User: How can a small protein cover a surface that mixes exposed hydrophobic side chains with clusters of acidic ones? The target is endoribonuclease YbeY from Planctomycetaceae, and the binder is a 73-residue minibinder.

Target sequence: MPTSENDSIEIIDEQNVYKIDHACLLISINRILEHQQVAEAELSIVLLDNAAIHQWNRDTLEHDFPTDVITFALNDPDFPRGNNRLEGELLVSVEMAVQLSKEVGWAVEQECTLYVLHGILHLLGYDDLNEADQLKMRKKEREVLLHLGIHPNPQDDRWAGL

Starting binder: QFTYPLRGTGSESDEDGGHHRVWVTAEDFLEMAESFEARGHESPHDPNIARRLRNLHRRALRQDARRAARRAQ

This is the structural model for those sequences.
Amino acid sequence: MPTSENDSIEIIDEQNVYKIDHACLLISINRILEHQQVAEAELSIVLLDNAAIHQWNRDTLEHDFPTDVITFALNDPDFPRGNNRLEGELLVSVEMAVQLSKEVGWAVEQECTLYVLHGILHLLGYDDLNEADQLKMRKKEREVLLHLGIHPNPQDDRWAGL
Amino acid sequence: QFTYPLRGTGSESDEDGGHHRVWVTAEDFLEMAESFEARGHESPHDPNIARRLRNLHRRALRQDARRAARRAQ
Repeated sequence: MPTSENDSIEIIDEQNVYKIDHACLLISINRILEHQQVAEAELSIVLLDNAAIHQWNRDTLEHDFPTDVITFALNDPDFPRGNNRLEGELLVSVEMAVQLSKEVGWAVEQECTLYVLHGILHLLGYDDLNEADQLKMRKKEREVLLHLGIHPNPQDDRWAGL
Repeated sequence: QFTYPLRGTGSESDEDGGHHRVWVTAEDFLEMAESFEARGHESPHDPNIARRLRNLHRRALRQDARRAARRAQ
């Protein structure tokens, strides 16, 4: 059930590759924030196809390839994690989620939830620039997904060795 | 900070000390928006990207003002 208490979370759907249930996604986002003990958030989630997110990546980030999620952090860079209003914008490729969900064997909605979770963890200060940080990020992602009742396919190599 | 794909080939950050995380300022957002607007809509995504960047500019200004107000207290 969607709630009006998530007025600080906006979904801006700019793609027509797959029909995303916005209310369900909002519920998942609120559950992620509650699990991470985030008291206040202002988040915008922009749902895109691969062409659109590639344009963003190419022209703002100097990377000429599609990606699954781009995160713009608006948090105060000097403020400690967990004591602030979480604020940012996540650009999520629904088209990438369609492609990857078939490969790894779960629902498109579950893959989209993972992309949003990944972006939120970046806003919270998690990183994936080296192997140790990547492991910490992946462990946290699995923890949160399990809290949501989302279980990765055992064949999905992204979770191997956790 | 920008996010790499989850199937991630790892990050390709600069190697000169690990402090090359670039925070996009309010002025940066505006400059990017103006760049997309000047392109004359060659990509069908340009108007949407410019609109998002102007919104990010306004949100960044609001956060700057909140931060300045807190310091004045």

Model: It has to shield the greasy patches from water without burying charges that lack partners. In the starting model, the binder's two strands and two helices all touch the target. Helix 2 lays hydrophobic side chains against the target's Trp56 and Phe72, and extends arginines toward its Glu42, Asp76, Glu87 and Glu89. All structures and binding effects here are computed, not measured.

User: Is the first step, F36N with S43V, favourable or unfavourable for binding?

Model: Strongly unfavourable, by prediction. In helix 1, binder Phe36 rests against target Asp59 and Thr60, while the binder's loop residue Ser43 hydrogen-bonds to target Gln55. Neither replacement keeps a steady contact, and the binder shifts. Either loss could be responsible, and the starting design stays.

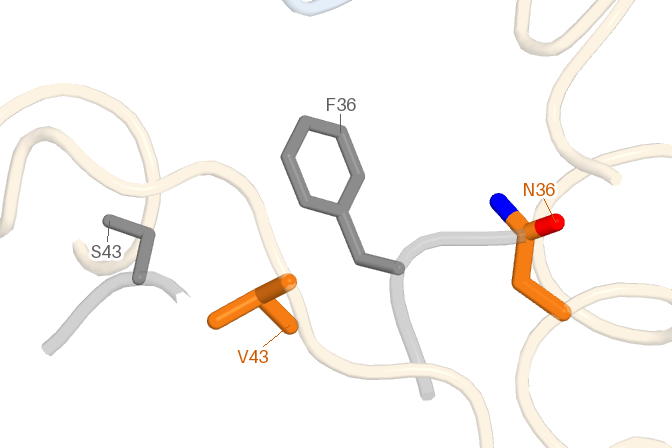
F36N and S43V with the old binder overlaid on the new pose, old side chains gray and new ones orange; target residues, otherwise blue, are too distant to appear. The close-ups each come from a single predicted structure, whose polar contacts are dashed; the text counts only contacts that most of the models share.

User: Can L56Q with R59A be regarded as beneficial for engaging the target?

Model: No, the pair is predicted to be highly detrimental. In helix 2, binder Leu56 lies against target Phe72 and Glu89. Binder Arg59 forms salt bridges to target Glu42, Glu87 and Glu89, hydrogen-bonds to Ser44 and the backbone of Glu42 and Gly88, and touches Leu74. The variant cannot be placed reliably on the target, and the two effects cannot be separated.

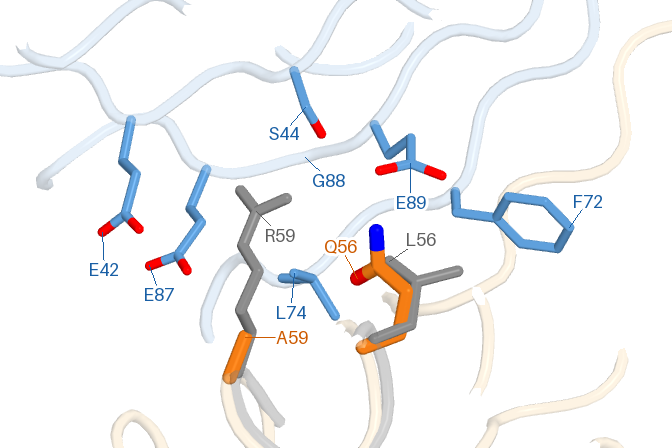
L56Q and R59A overlaid on the earlier pose, with target Glu42, Phe72, Leu74, Glu87 and Glu89.

User: Might the R59K variant be expected to bind more poorly?

Model: Yes, much poorer binding is expected. Lysine still reaches target Ser44 and Glu89, but loses the other salt bridges, the backbone hydrogen bonds and the Leu74 contact, and the binder moves. Positive charge alone appears insufficient at this position.

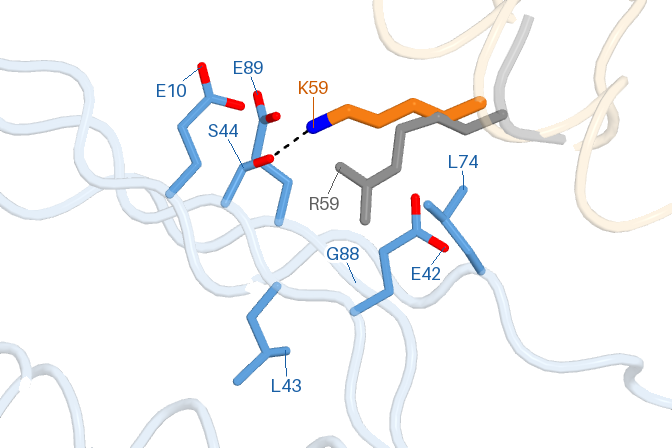
R59K with target Glu42, Ser44, Leu74 and Glu89.

User: What does R70N do to the binder's affinity?

Model: Nothing meaningful; predicted affinity holds steady. Binder Arg70, near the end of helix 2, pairs with target Asp76. Asparagine gives up that salt bridge and the pose shifts, so the bridge seems dispensable. The mutation is not kept.

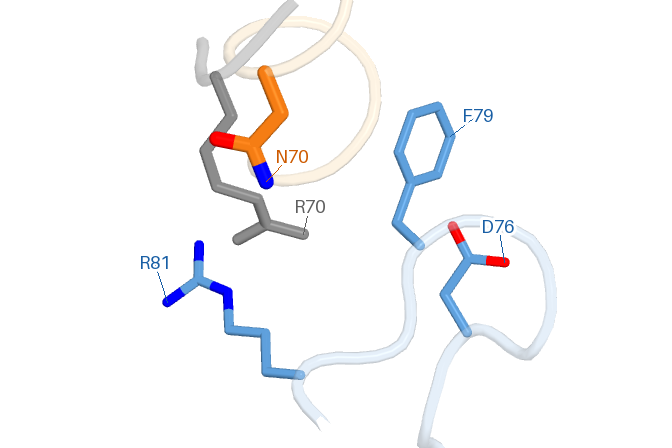
R70N with target Asp76, Phe79 and Arg81.

User: How does H20R change affinity for the target?

Model: It probably raises it, according to the prediction. Binder His20, in strand 2, has no stable partner, whereas arginine lies against target His63 and hydrogen-bonds to it. Its longer reach may explain the gain, although the pose also changes and binder Gln63 stops packing against target Glu87. This becomes the best design so far.

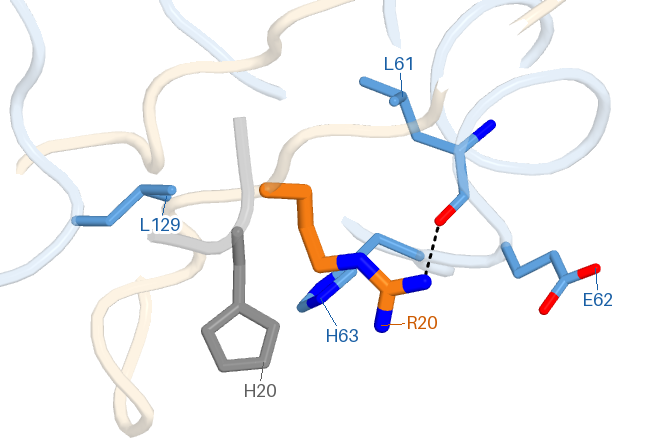
H20R with the old binder overlaid on the new pose, near target Leu61, Glu62 and His63.

User: Is adding R7Y favourable or unfavourable?

Model: Favourable, as modelled. In the current pose, binder Arg7 in strand 1 makes a backbone hydrogen bond with target Thr71, touches His122 and pairs with Asp127. Tyrosine keeps the first two contacts and trades the salt bridge for packing against Thr71, suggesting that a ring suits this surface better. The best design so far now carries H20R and R7Y.

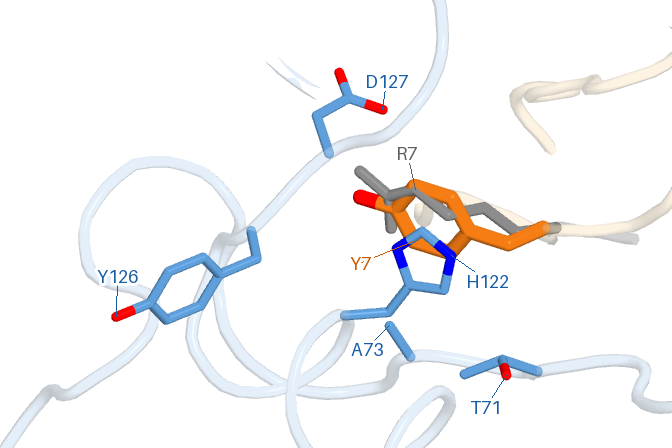
R7Y with target Thr71, His122 and Asp127.

User: Can L6Y with L53K be considered beneficial?

Model: No, the computed effect is severely detrimental. Binder Leu6 sits against target Leu61 and Phe72, and binder Leu53 against target Trp56. The variant has no dependable pose. Tyrosine may crowd its site, or lysine may bring a charge into a hydrophobic contact, but neither mutation is isolated.

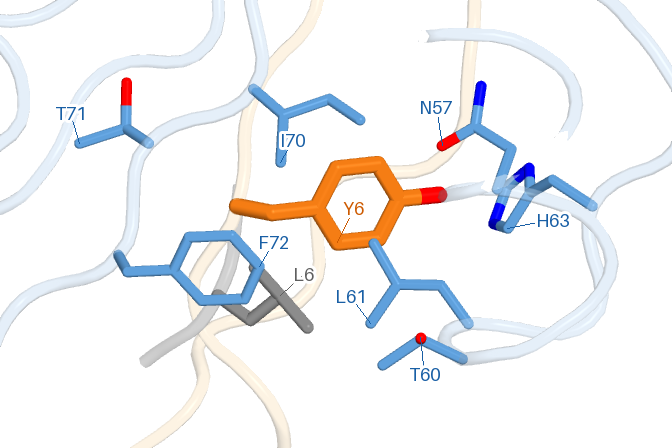
L6Y with target Thr60, Leu61, Ile70 and Phe72.

User: Might L6V alone weaken binding?

Model: No; predicted binding is similar. Valine still meets target Leu61 and Phe72, so a smaller aliphatic side chain seems sufficient. Binder Phe36 also picks up a contact with target Thr60, but the best design so far keeps its leucine.

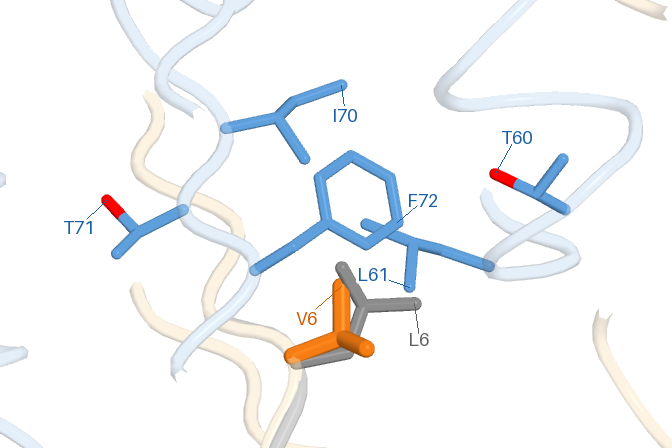
L6V with target Leu61, Ile70 and Phe72.

User: What do V22L and R52Q together do to affinity?

Model: They lower predicted affinity sharply. Binder residue 22 touches target Leu61 either way. Binder Gln52 stays against target Trp56 but lacks arginine's salt bridge to target Glu89. That loss is a plausible cause, though the extra bulk at position 22 could contribute.

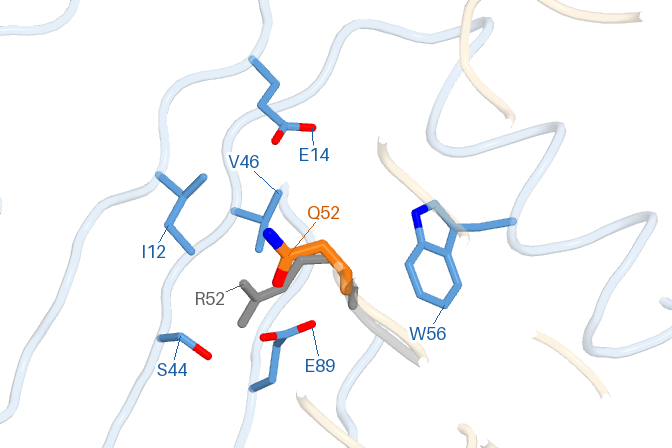
R52Q with target Glu14, Trp56 and Glu89.

User: How does T9I with R59S change affinity?

Model: It is expected to lower it greatly. Binder Ser59 only grazes target Leu74, and arginine's polar network is gone. Binder residue 9 exchanges a hydrogen bond to target Thr67 for contact with Leu61 and Phe72. Strand 1 slips along the target, with binder Gly8 replacing Pro5 as the backbone partner of target Ala73. Either mutation could drive the decline.

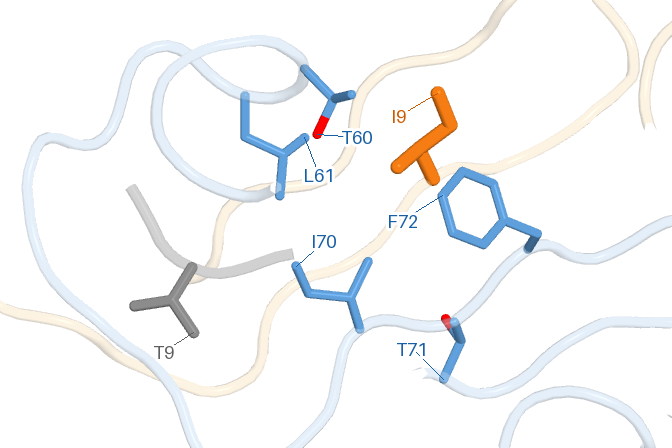
T9I with the old binder overlaid on the new pose, near target Leu61, Thr71 and Phe72.

User: Is H19N favourable or unfavourable for binding?

Model: Unfavourable in the prediction. Binder His19, in strand 2, both hydrogen-bonds to target Asp128 and rests against it. Asparagine preserves only the hydrogen bond, which suggests that the ring's surface contributes too.

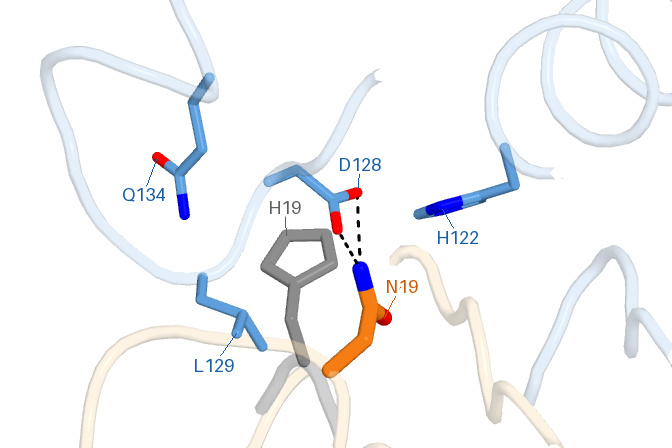
H19N with target His122, Asp128 and Leu129.

User: Can R59L be regarded as beneficial?

Model: No, it is predicted to be inconsequential, and arginine stays. Leucine loses all of binder Arg59's salt bridges and hydrogen bonds but still packs against target Leu74. Lysine loses that contact and serine hardly makes it, so covering Leu74 may matter more than charge. The comparison is imperfect, since lysine is assessed in the starting design, and serine and alanine each come with another mutation.

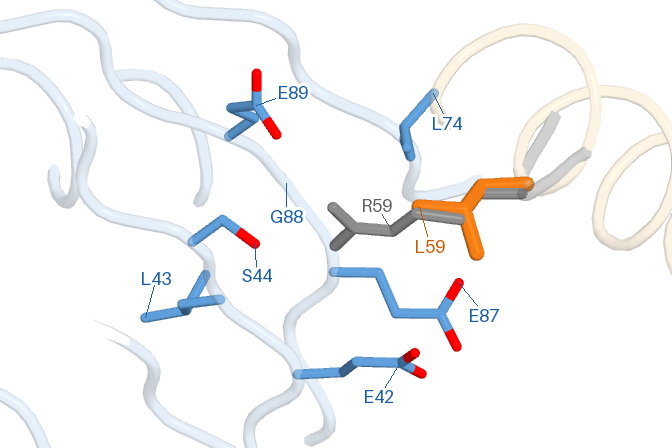
R59L with target Glu42, Leu74, Glu87 and Glu89.

User: Might the R62N variant bind more poorly?

Model: No; similar binding is expected. In helix 2, binder Arg62 pairs with target Glu42 and Glu87 but also sits near the target's positive Arg85. Asparagine makes no lasting contact, so lost attraction and relieved repulsion may roughly cancel. It is not carried forward.

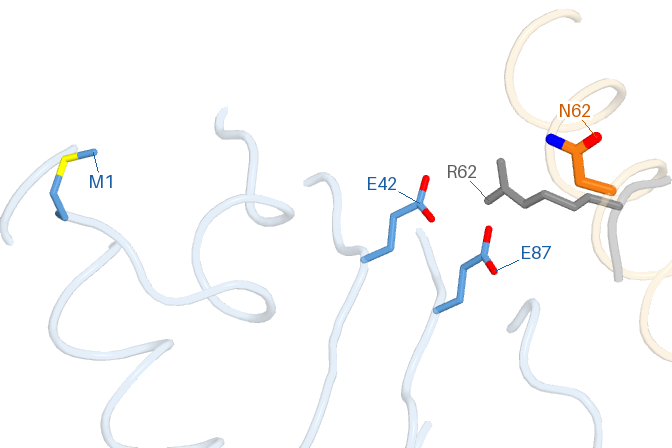
R62N with target Met1, Glu42 and Glu87.

User: What does A60V do to affinity?

Model: Nothing of note in the prediction. Binder Ala60, in helix 2, only brushes target Leu74, and valine does the same. The added bulk finds no new packing, and alanine remains.

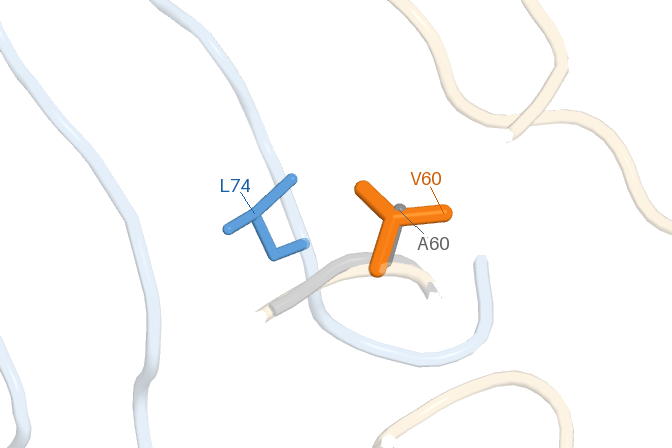
A60V with target Leu74.

User: How does R21P change affinity?

Model: It probably leaves it unchanged, as computed. Binder Arg21 pairs with target Asp127 and lies against Leu129. Proline merely skims Leu129, and binder His19 also loses its hold on target Asp128. The contacts do not explain why this is tolerated when H19N is not. Arginine is retained.

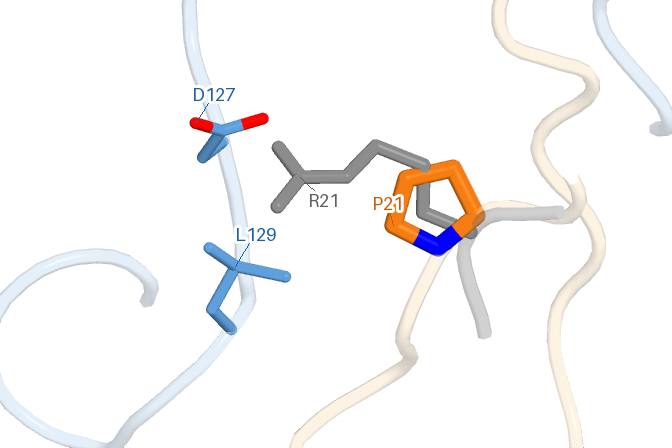
R21P with target Asp127 and Leu129.

User: Is the step combining Y4V and H45F favourable or unfavourable?

Model: Unfavourable for modelled binding. Binder Tyr4 in strand 1 touches target Leu74, and binder His45 in helix 2 touches target Ala52. Neither replacement holds a contact. The binder shifts, parting its Pro5 from target Ala73 and its Leu6 from target Phe72. A loosened strand 1 may be the cause, but neither mutation can be singled out.

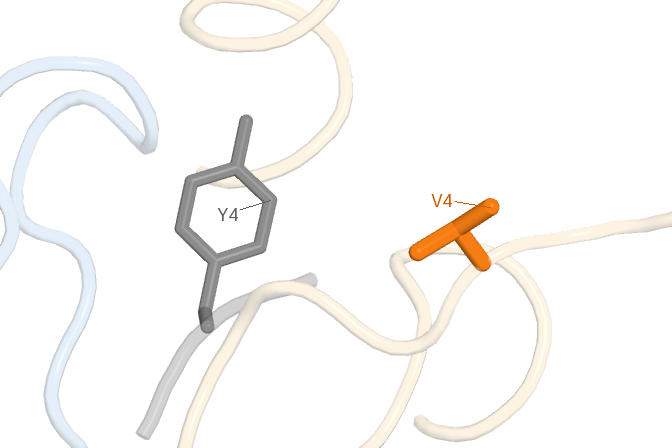
Y4V with the old binder overlaid on the new pose and no target residue near enough to draw.

User: Can L6V with F36V be regarded as beneficial?

Model: Yes, it is predicted to be beneficial, and both mutations are kept. Binder Val6 maintains contact with target Leu61 and Phe72. Binder Val36 stays against target Asp59 but no longer reaches Gln55, and binder Asp46 comes near the like-charged target Asp59. Since L6V alone looks neutral in the same background, the gain probably comes from F36V or from the combination. The contacts offer no clear reason for it.

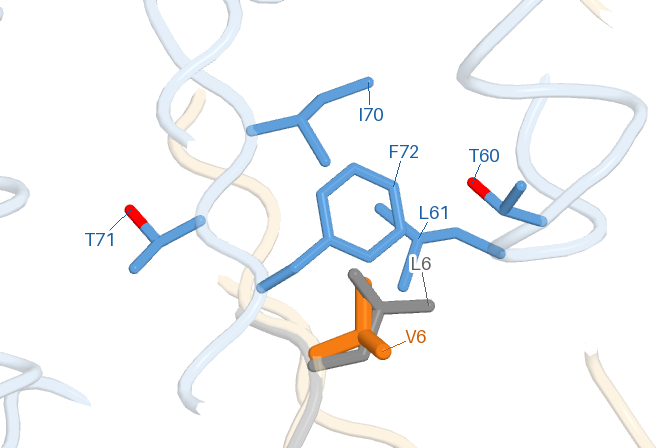
L6V with target Thr60, Leu61 and Phe72.

User: Which design is best overall?

Model: The one carrying L6V, R7Y, H20R and F36V. It is predicted to bind far better than the start, with a confidently modelled interface.

Its sequence: QFTYPVYGTGSESDEDGGHRRVWVTAEDFLEMAESVEARGHESPHDPNIARRLRNLHRRALRQDARRAARRAQ

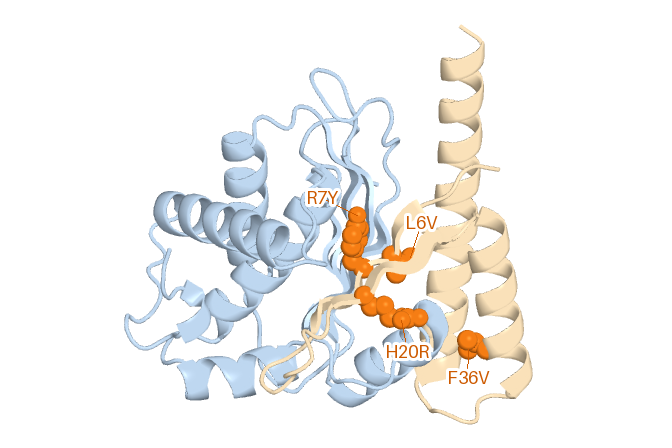
The whole final complex, with the target pale blue, the binder pale orange and side chains that differ from the start as orange spheres.

User: What does this target want from a binder?

Model: The predictions favour a binder strand whose Pro5, Tyr7 and Thr9 pair with the target backbone between Asp68 and Ala73. Leucine or valine at binder position 6 suits target Leu61 and Phe72, and tyrosine at 7 suits target Thr71 and His122. On binder strand 2, they favour histidine at 19 against target Asp128 and arginine at 20 reaching target His63.

In the helices, the favoured design has valine at 36 alongside valine at 6. It keeps binder Leu53 and Leu56 over target Trp56 and Phe72, and binder Arg52 paired with target Glu89, though that evidence comes from double mutations. Binder position 59 appears to need a side chain that covers target Leu74, either arginine or leucine. The salt bridges from binder positions 21, 62 and 70 each look dispensable.

The predictions disfavour lysine at binder position 59, asparagine at 19, and combinations that put polar residues on the hydrophobic face of helix 2 or disturb the pairing of strand 1.